Interviewer: An arginine projects from a strand of our target, the transcriptional activator HlyU from Rhodospirillales, into a site it shares with several phenylalanines. We begin with a 73-residue minibinder.

The target sequence is: MSFFSKIFGLSSMDKEKAKPKDEPVMYEGYAIVPSPDKAESGQWRLSGYIKKLGENPDDPEMERFFLRADTFPSREEAVEFTVRKGRQIIDEQGKRLFVDGEPTGRA

The starting binder is: HNFSAAEMSEEEIIDELIAFGRENFDMSPRTLERLARQFVREFREELGMPVKKSELRPLLILFLEFLLYMRSQ

Computed backbone of the complex, before any changes:
Amino acid sequence: MSFFSKIFGLSSMDKEKAKPKDEPVMYEGYAIVPSPDKAESGQWRLSGYIKKLGENPDDPEMERFFLRADTFPSREEAVEFTVRKGRQIIDEQGKRLFVDGEPTGRA
Amino acid sequence: HNFSAAEMSEEEIIDELIAFGRENFDMSPRTLERLARQFVREFREELGMPVKKSELRPLLILFLEFLLYMRSQ
């Protein structure tokens, strides 16, 4: 069976059903929001968001998602490594993450 | 025109796929470009090109699974 035959049935962009609530991790003025998803392997994939906290109440929130190939057997591990990766991204990029001013994007 | 609904050109999509692949796999840039172009070509009709910027994350998830599938062949 070809890759596209399998993917055609998986094009559902269903929202994450009742996903566990993860606590945001505050780091260097940003919020890291872990959001691991199950990969086709059944393991949990490293995935999350970095959110820019508004300086003023009227400032729009901005976010950048990050996604890696790495997977883990438990969701707890995926959350741990997702937070670790988010901190690394912030350390390396800092303000460049949001320099284009877009409401969303990839880190 | 809503910025979150902005469309990506095919070359913008390919550039994003290559950058993403470089972050996740130890593949040559030439190999990644070939696979990215193959993915877009083979998936074009199912995607309903052009792709919106708001659809980038689901697109990258599909490409990631494609790369893992191709590696396993």

What kind of evidence do we have?

Designer: The structures are computed, so every effect on binding is a prediction, not a measurement. Each candidate is made from the best design so far, the reference, and compared with it.

Interviewer: Take E65F, in the binder's third helix. Glu65 forms a salt bridge with that arginine, target Arg45, and lies against target Glu40, hydrogen bonding to its backbone.

Designer: Predicted affinity is far lower, and the model cannot place the binder reliably. Phenylalanine offers neither a charge nor a hydrogen bond acceptor, which probably explains the loss.

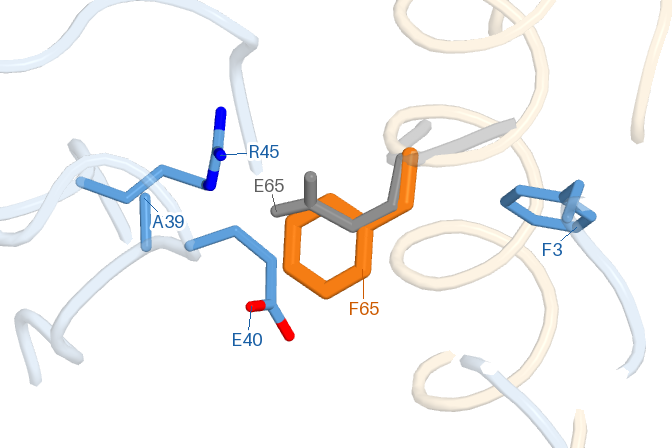
E65F overlaid on the reference pose near target Glu40 and Arg45, with the old side chain gray, the new one orange and target residues blue. Throughout, dashed lines are the polar contacts of just the one model drawn; the text goes by what most predictions agree on, which may be fewer bonds.

Interviewer: What about L64I next door, where leucine rests against target Arg45 and Ala69?

Designer: Predicted affinity is higher, so this becomes the reference. Ile64 keeps those neighbors and adds target Leu67, suggesting that branching nearer the backbone fits this surface better. Elsewhere, binder Leu62 reaches target Phe3 and binder Tyr69 hydrogen bonds to the backbone of target Met1, while binder Arg57 loses its salt bridge with target Asp37.

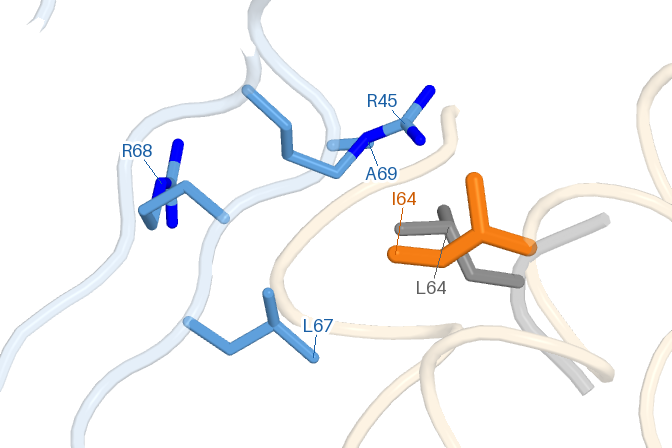
L64I among target Arg45, Leu67, Arg68 and Ala69.

Interviewer: The binder has its own Phe3, in a loop touching target Glu102. What does F3Y do?

Designer: It leaves predicted affinity about the same, and the reference stays. Tyrosine still touches Glu102, its hydroxyl apparently adding little. The salt bridge from binder Arg57 returns.

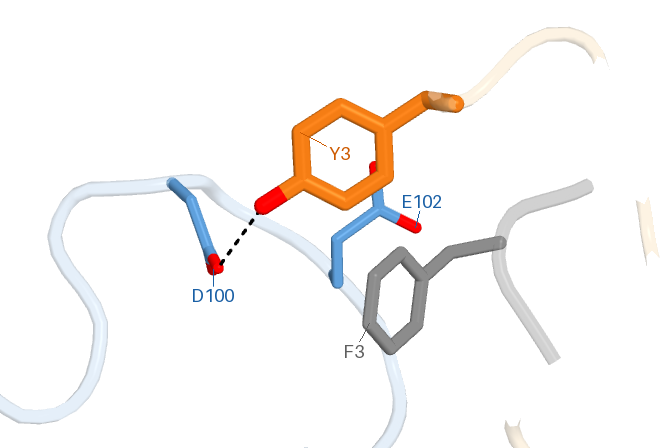
F3Y near target Asp100 and Glu102, with the old binder overlaid on the new pose.

Interviewer: Y69F removes a hydroxyl from the third helix. Tyr69 contacts target Phe3 and Lys6, besides its hydrogen bond to Met1.

Designer: Predicted affinity hardly moves, so the replacement is not kept. The ring holds its contacts without the hydrogen bond, which therefore looks dispensable.

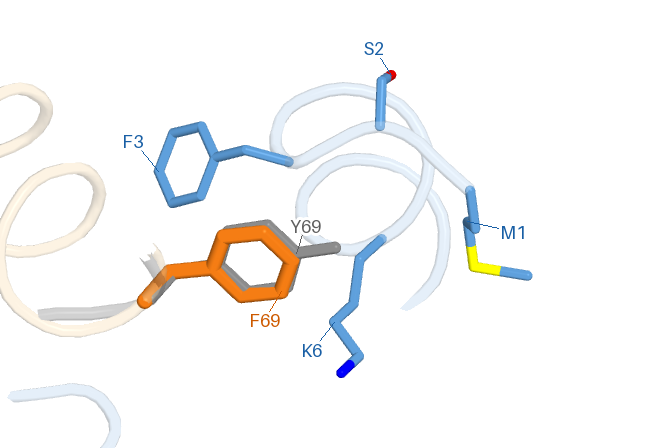
Y69F beside target Met1, Ser2, Phe3 and Lys6.

Interviewer: Consider E16L/A19V/E65V. In the first helix, Glu16 pairs with target Arg106 and Ala19 just grazes it. Glu65 has its earlier partners and now also touches target Phe3.

Designer: Predicted affinity is much lower, with no dependable arrangement of the complex. Removing acids that face the target's arginines is a plausible cause, though the replacements cannot be judged separately.

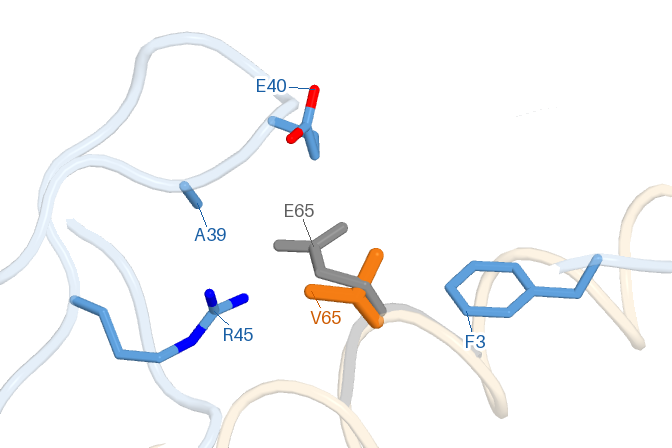
E65V overlaid on the reference pose near target Phe3, Glu40 and Arg45.

Interviewer: How does F3Q/L60Q/L68P fare? Binder Phe3 touches target Glu102, while in the third helix Leu60 lies on target Phe65 and Leu68 brushes target Arg45.

Designer: The candidate has far lower predicted affinity, and its position on the target is uncertain. Glutamine puts a polar group against an aromatic ring, and proline can disrupt a helix. Either could contribute.

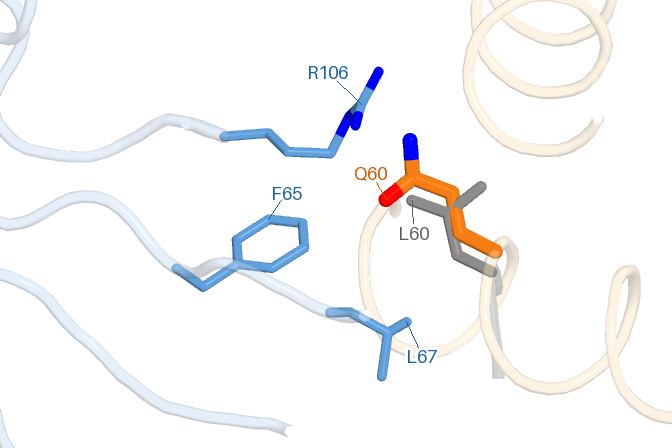
L60Q overlaid on the reference pose near target Phe65, Leu67 and Arg106.

Interviewer: In the second helix, Glu42 leans against target Phe4. What happens with E42A?

Designer: There is no real change in predicted affinity, and the reference stands. Alanine still touches Phe4, so the contact probably needs only the base of the side chain.

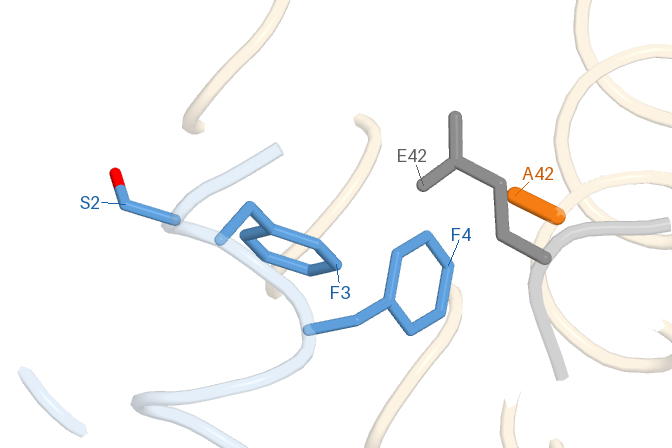
E42A near target Ser2, Phe3 and Phe4.

Interviewer: And L62M, in the third helix? Leu62 meets target Phe3 and Phe4.

Designer: Predicted affinity stays level, so leucine remains. Methionine contacts target Ile7 instead, apparently trading one hydrophobic contact for a comparable one.

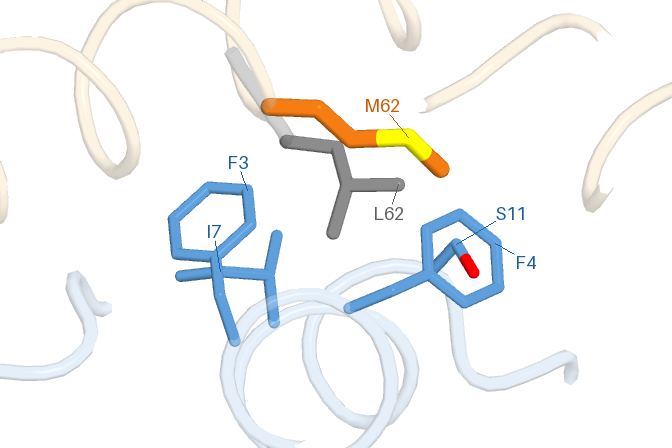
L62M near target Phe3, Phe4, Ile7 and Ser11.

Interviewer: Take E23Q/L62T/L68D. Glu23, in the first helix, has a salt bridge to target Arg106 and a backbone hydrogen bond with target Arg68. Leu62 meets those phenylalanines, and Leu68 skims target Arg45.

Designer: Together they give lower predicted affinity. Gln23 only hydrogen bonds to Arg106, Thr62 keeps Phe4 alone, and Asp68 gains a salt bridge with Arg45. Binder Glu65 also slips off target Phe3. The new charge pair seems not to cover the losses, but no replacement is isolated.

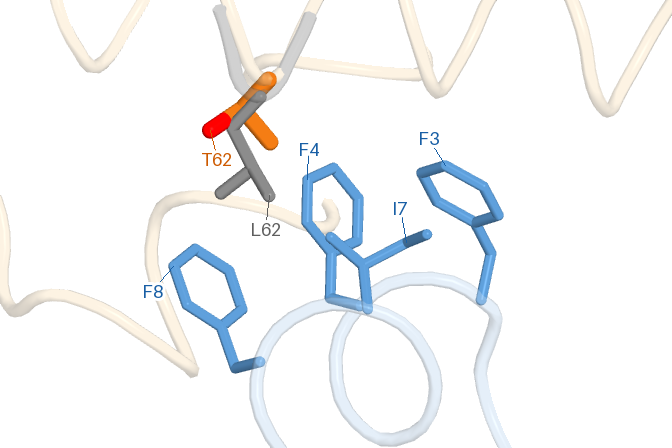
L62T near target Phe3, Phe4, Ile7 and Phe8.

Interviewer: E65F comes up again, now with Ile64 beside it. Glu65 contacts target Phe3, Glu40 and Arg45.

Designer: Once more predicted affinity is far lower, and no trustworthy pose emerges. The neighboring isoleucine evidently cannot make up for the missing carboxylate.

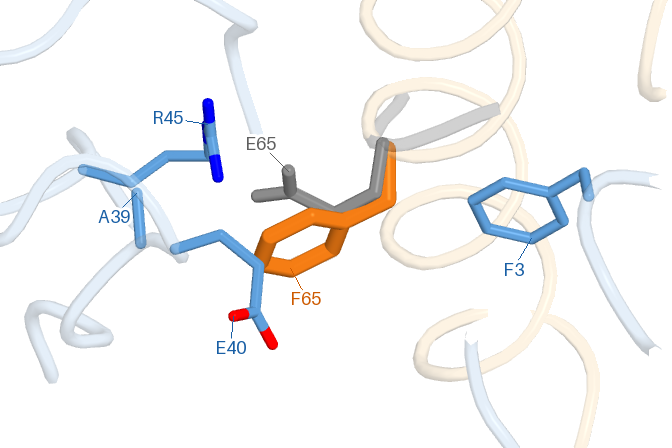
E65F overlaid on the reference pose near target Phe3, Ala39, Glu40 and Arg45.

Interviewer: What of L60F/I61M/E65N, all in the third helix? Leu60 touches target Phe65, Ile61 touches target Leu67, and Glu65 has those same partners.

Designer: The result is much lower predicted affinity. Phe60 adds target Arg106, which binder Phe20 stops touching, and Met61 adds target Asp37. Asn65, short and neutral, retains only target Phe3. Losing Arg45 and Glu40 fits the earlier results, although the other replacements may share responsibility.

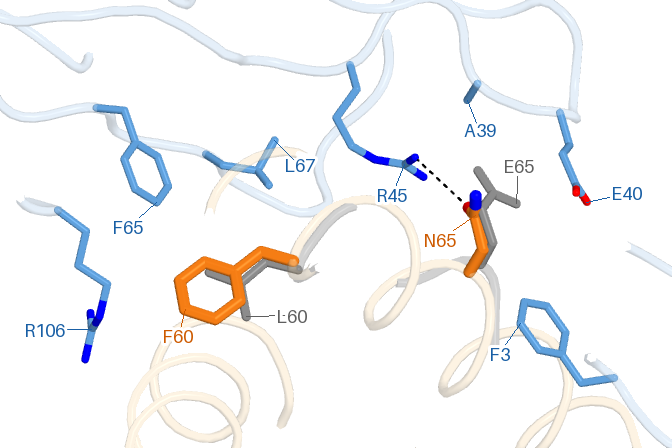
E65N and L60F with target Phe3, Glu40, Arg45, Phe65, Leu67 and Arg106.

Interviewer: I64F puts a ring where isoleucine sits among target Arg45, Leu67 and Ala69.

Designer: Predicted affinity falls far lower, and the model finds no convincing placement. Since leucine and isoleucine both fit, the ring is probably too bulky.

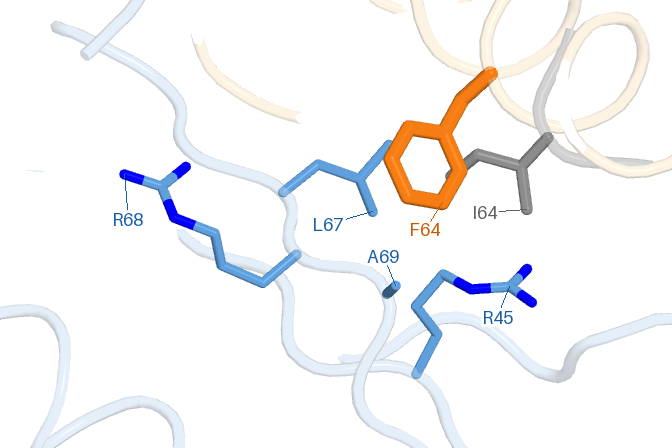
I64F overlaid on the reference pose near target Arg45, Leu67 and Ala69.

Interviewer: And the same ring in L68F, where leucine only skims target Arg45?

Designer: Predicted affinity is essentially unchanged, so the reference holds. Phenylalanine skims Arg45 too. This position seems to lie at the rim, with room to spare.

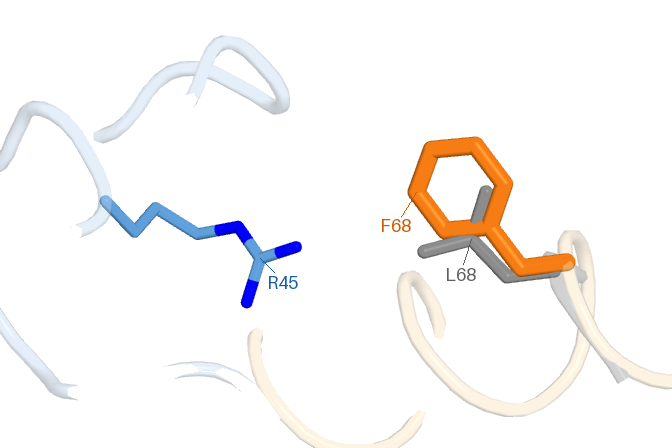
L68F beside target Arg45.

Interviewer: L62I changes the branching of the leucine against target Phe3 and Phe4.

Designer: It makes little difference to predicted affinity and is not adopted. Ile62 keeps only Phe3. Binder Arg57 exchanges a hydrogen bond to the backbone of target Ser35 for links to target Asp37 and Tyr49. Its Asp37 salt bridge reappears in every level candidate so far, so that bridge alone seems to bring little.

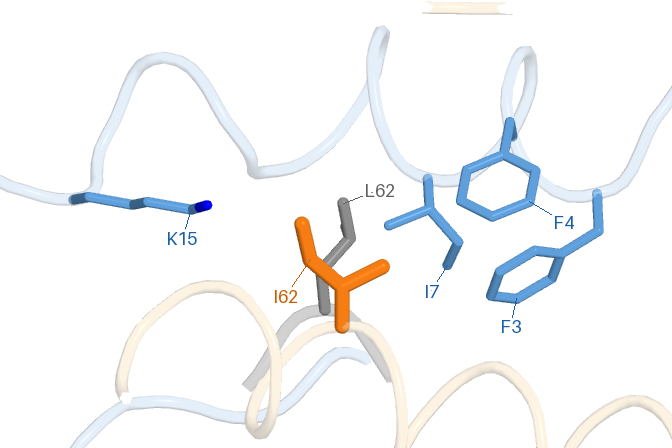
L62I near target Phe3, Phe4, Ile7 and Lys15.

Interviewer: Consider F3Y/F20N/L67V. Binder Phe3 touches target Glu102, and Phe20, in the first helix, covers target Leu67 and Arg106. The binder's own Leu67 has no consistent target contact.

Designer: Predicted affinity comes out lower. Tyr3 adds target Pro103 and Val67 stays clear of the target, while Asn20 scarcely reaches target Leu67. Since F3Y alone is neutral, I suspect the lost ring at position 20, though L67V might disturb the binder's fold.

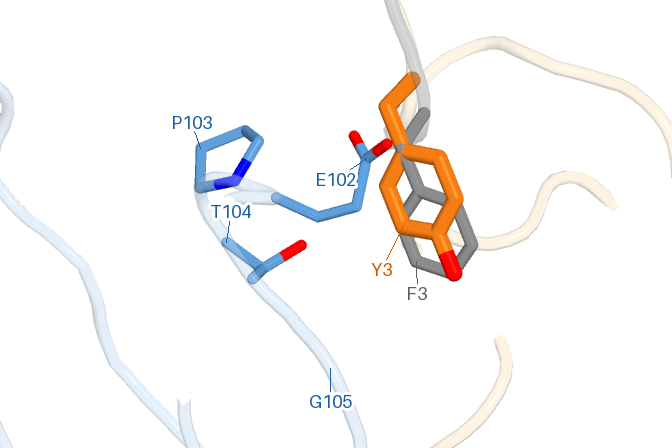
F3Y near target Glu102, Pro103, Thr104 and Gly105.

Interviewer: What about N24W, also in the first helix? Asn24 touches target Arg68 and Ala69 and hydrogen bonds to the latter's backbone.

Designer: That gives far lower predicted affinity. Tryptophan keeps only Arg68, and binder Ile64 loses Ala69 as well. The large ring probably holds this loop away, where a small amide can engage its backbone.

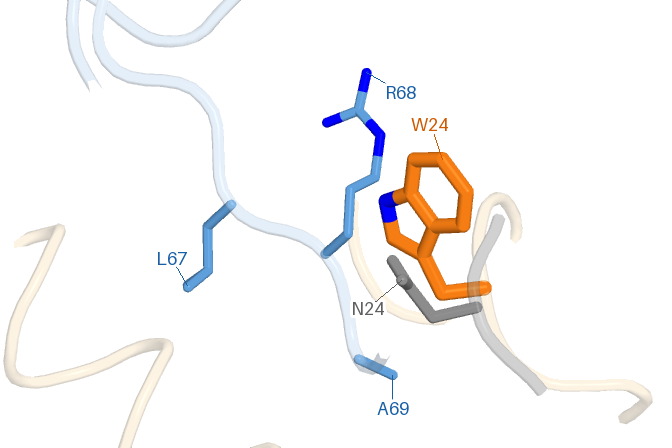
N24W beside target Leu67, Arg68 and Ala69.

Interviewer: In the third helix, Leu56 rests on target Phe65. What follows from L56N?

Designer: Predicted affinity is much lower. Asparagine hardly reaches the ring, and being shorter and polar, it likely leaves that hydrophobic surface poorly covered.

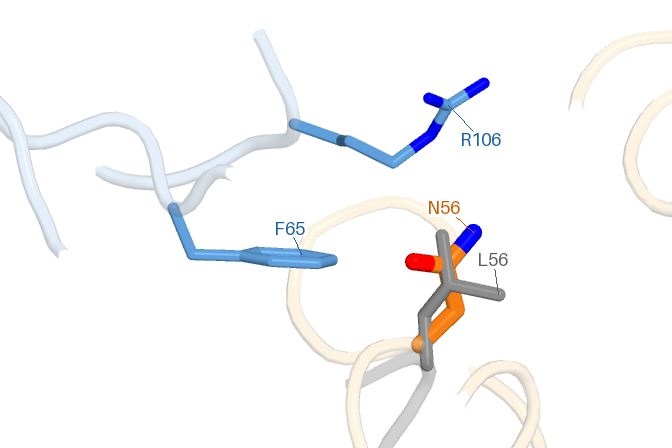
L56N near target Phe65 and Arg106.

Interviewer: E65Q keeps the length of Glu65, which contacts target Phe3, Glu40 and Arg45, but swaps acid for amide.

Designer: Even so, predicted affinity is far lower, and the binder's placement is unresolved. Glutamine is nearly the same shape and can still hydrogen bond, so the negative charge facing Arg45 appears to be what counts.

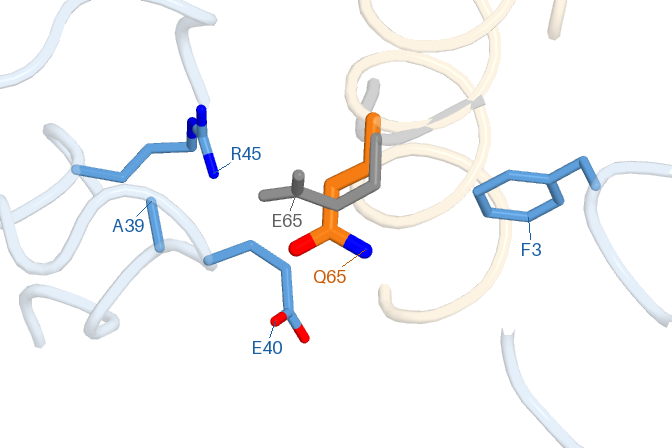
E65Q overlaid on the reference pose near target Phe3, Glu40 and Arg45.

Interviewer: Take F3Y/P58D/Y69F. Binder Phe3 touches target Glu102, and Pro58, in the third helix, has no consistent target contact. Tyr69 meets target Phe3 and Lys6 and hydrogen bonds to Met1.

Designer: Predicted affinity is higher, making this the reference. Asp58 forms salt bridges with target Lys15 and Lys17. Tyr3 has no lasting target contact, and Phe69 gives up the hydrogen bond but adds target Ser2. F3Y and Y69F are each neutral alone, which points toward P58D, though it never appears by itself and the combination may matter.

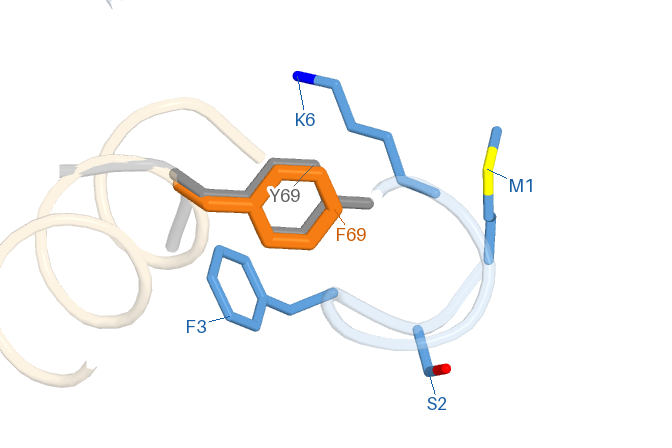
Y69F beside target Met1, Ser2, Phe3 and Lys6.

Interviewer: Which design is best overall?

Designer: That one, carrying F3Y/P58D/L64I/Y69F. Its predicted affinity is far higher than the starting binder's, and its interface is modeled with confidence.

Its sequence is: HNYSAAEMSEEEIIDELIAFGRENFDMSPRTLERLARQFVREFREELGMPVKKSELRDLLILFIEFLLFMRSQ

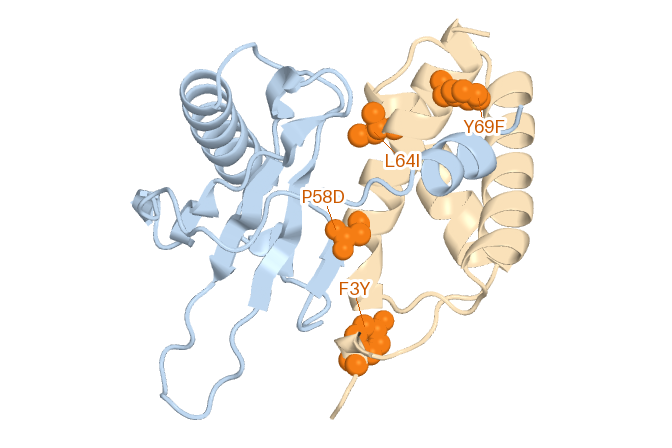
The final complex, with the target pale blue, the binder pale orange and side chains that differ from the start as orange spheres.

Interviewer: So what does this target want from a binder?

Designer: The predictions favor acids facing its basic residues, most clearly Glu65 against target Arg45. Binder Glu16 and Glu23 pair with target Arg106, and Asp58 with target Lys15 and Lys17, though these positions change only alongside others.

They also favor well-fitted hydrophobic side chains over the target's strands: Leu56 on target Phe65, Ile64 beside target Leu67, and probably Leu60 and Phe20. Position 24 suits a small amide that can hydrogen bond to the backbone of target Ala69. Around target Phe3 and Phe4 there is more freedom, with several hydrophobic residues tolerated at binder position 62, either phenylalanine or tyrosine at 69, and alanine at 42.

The models argue against removing the charge at binder position 65, putting bulky rings at 24 or 64, and placing a short polar side chain at 56.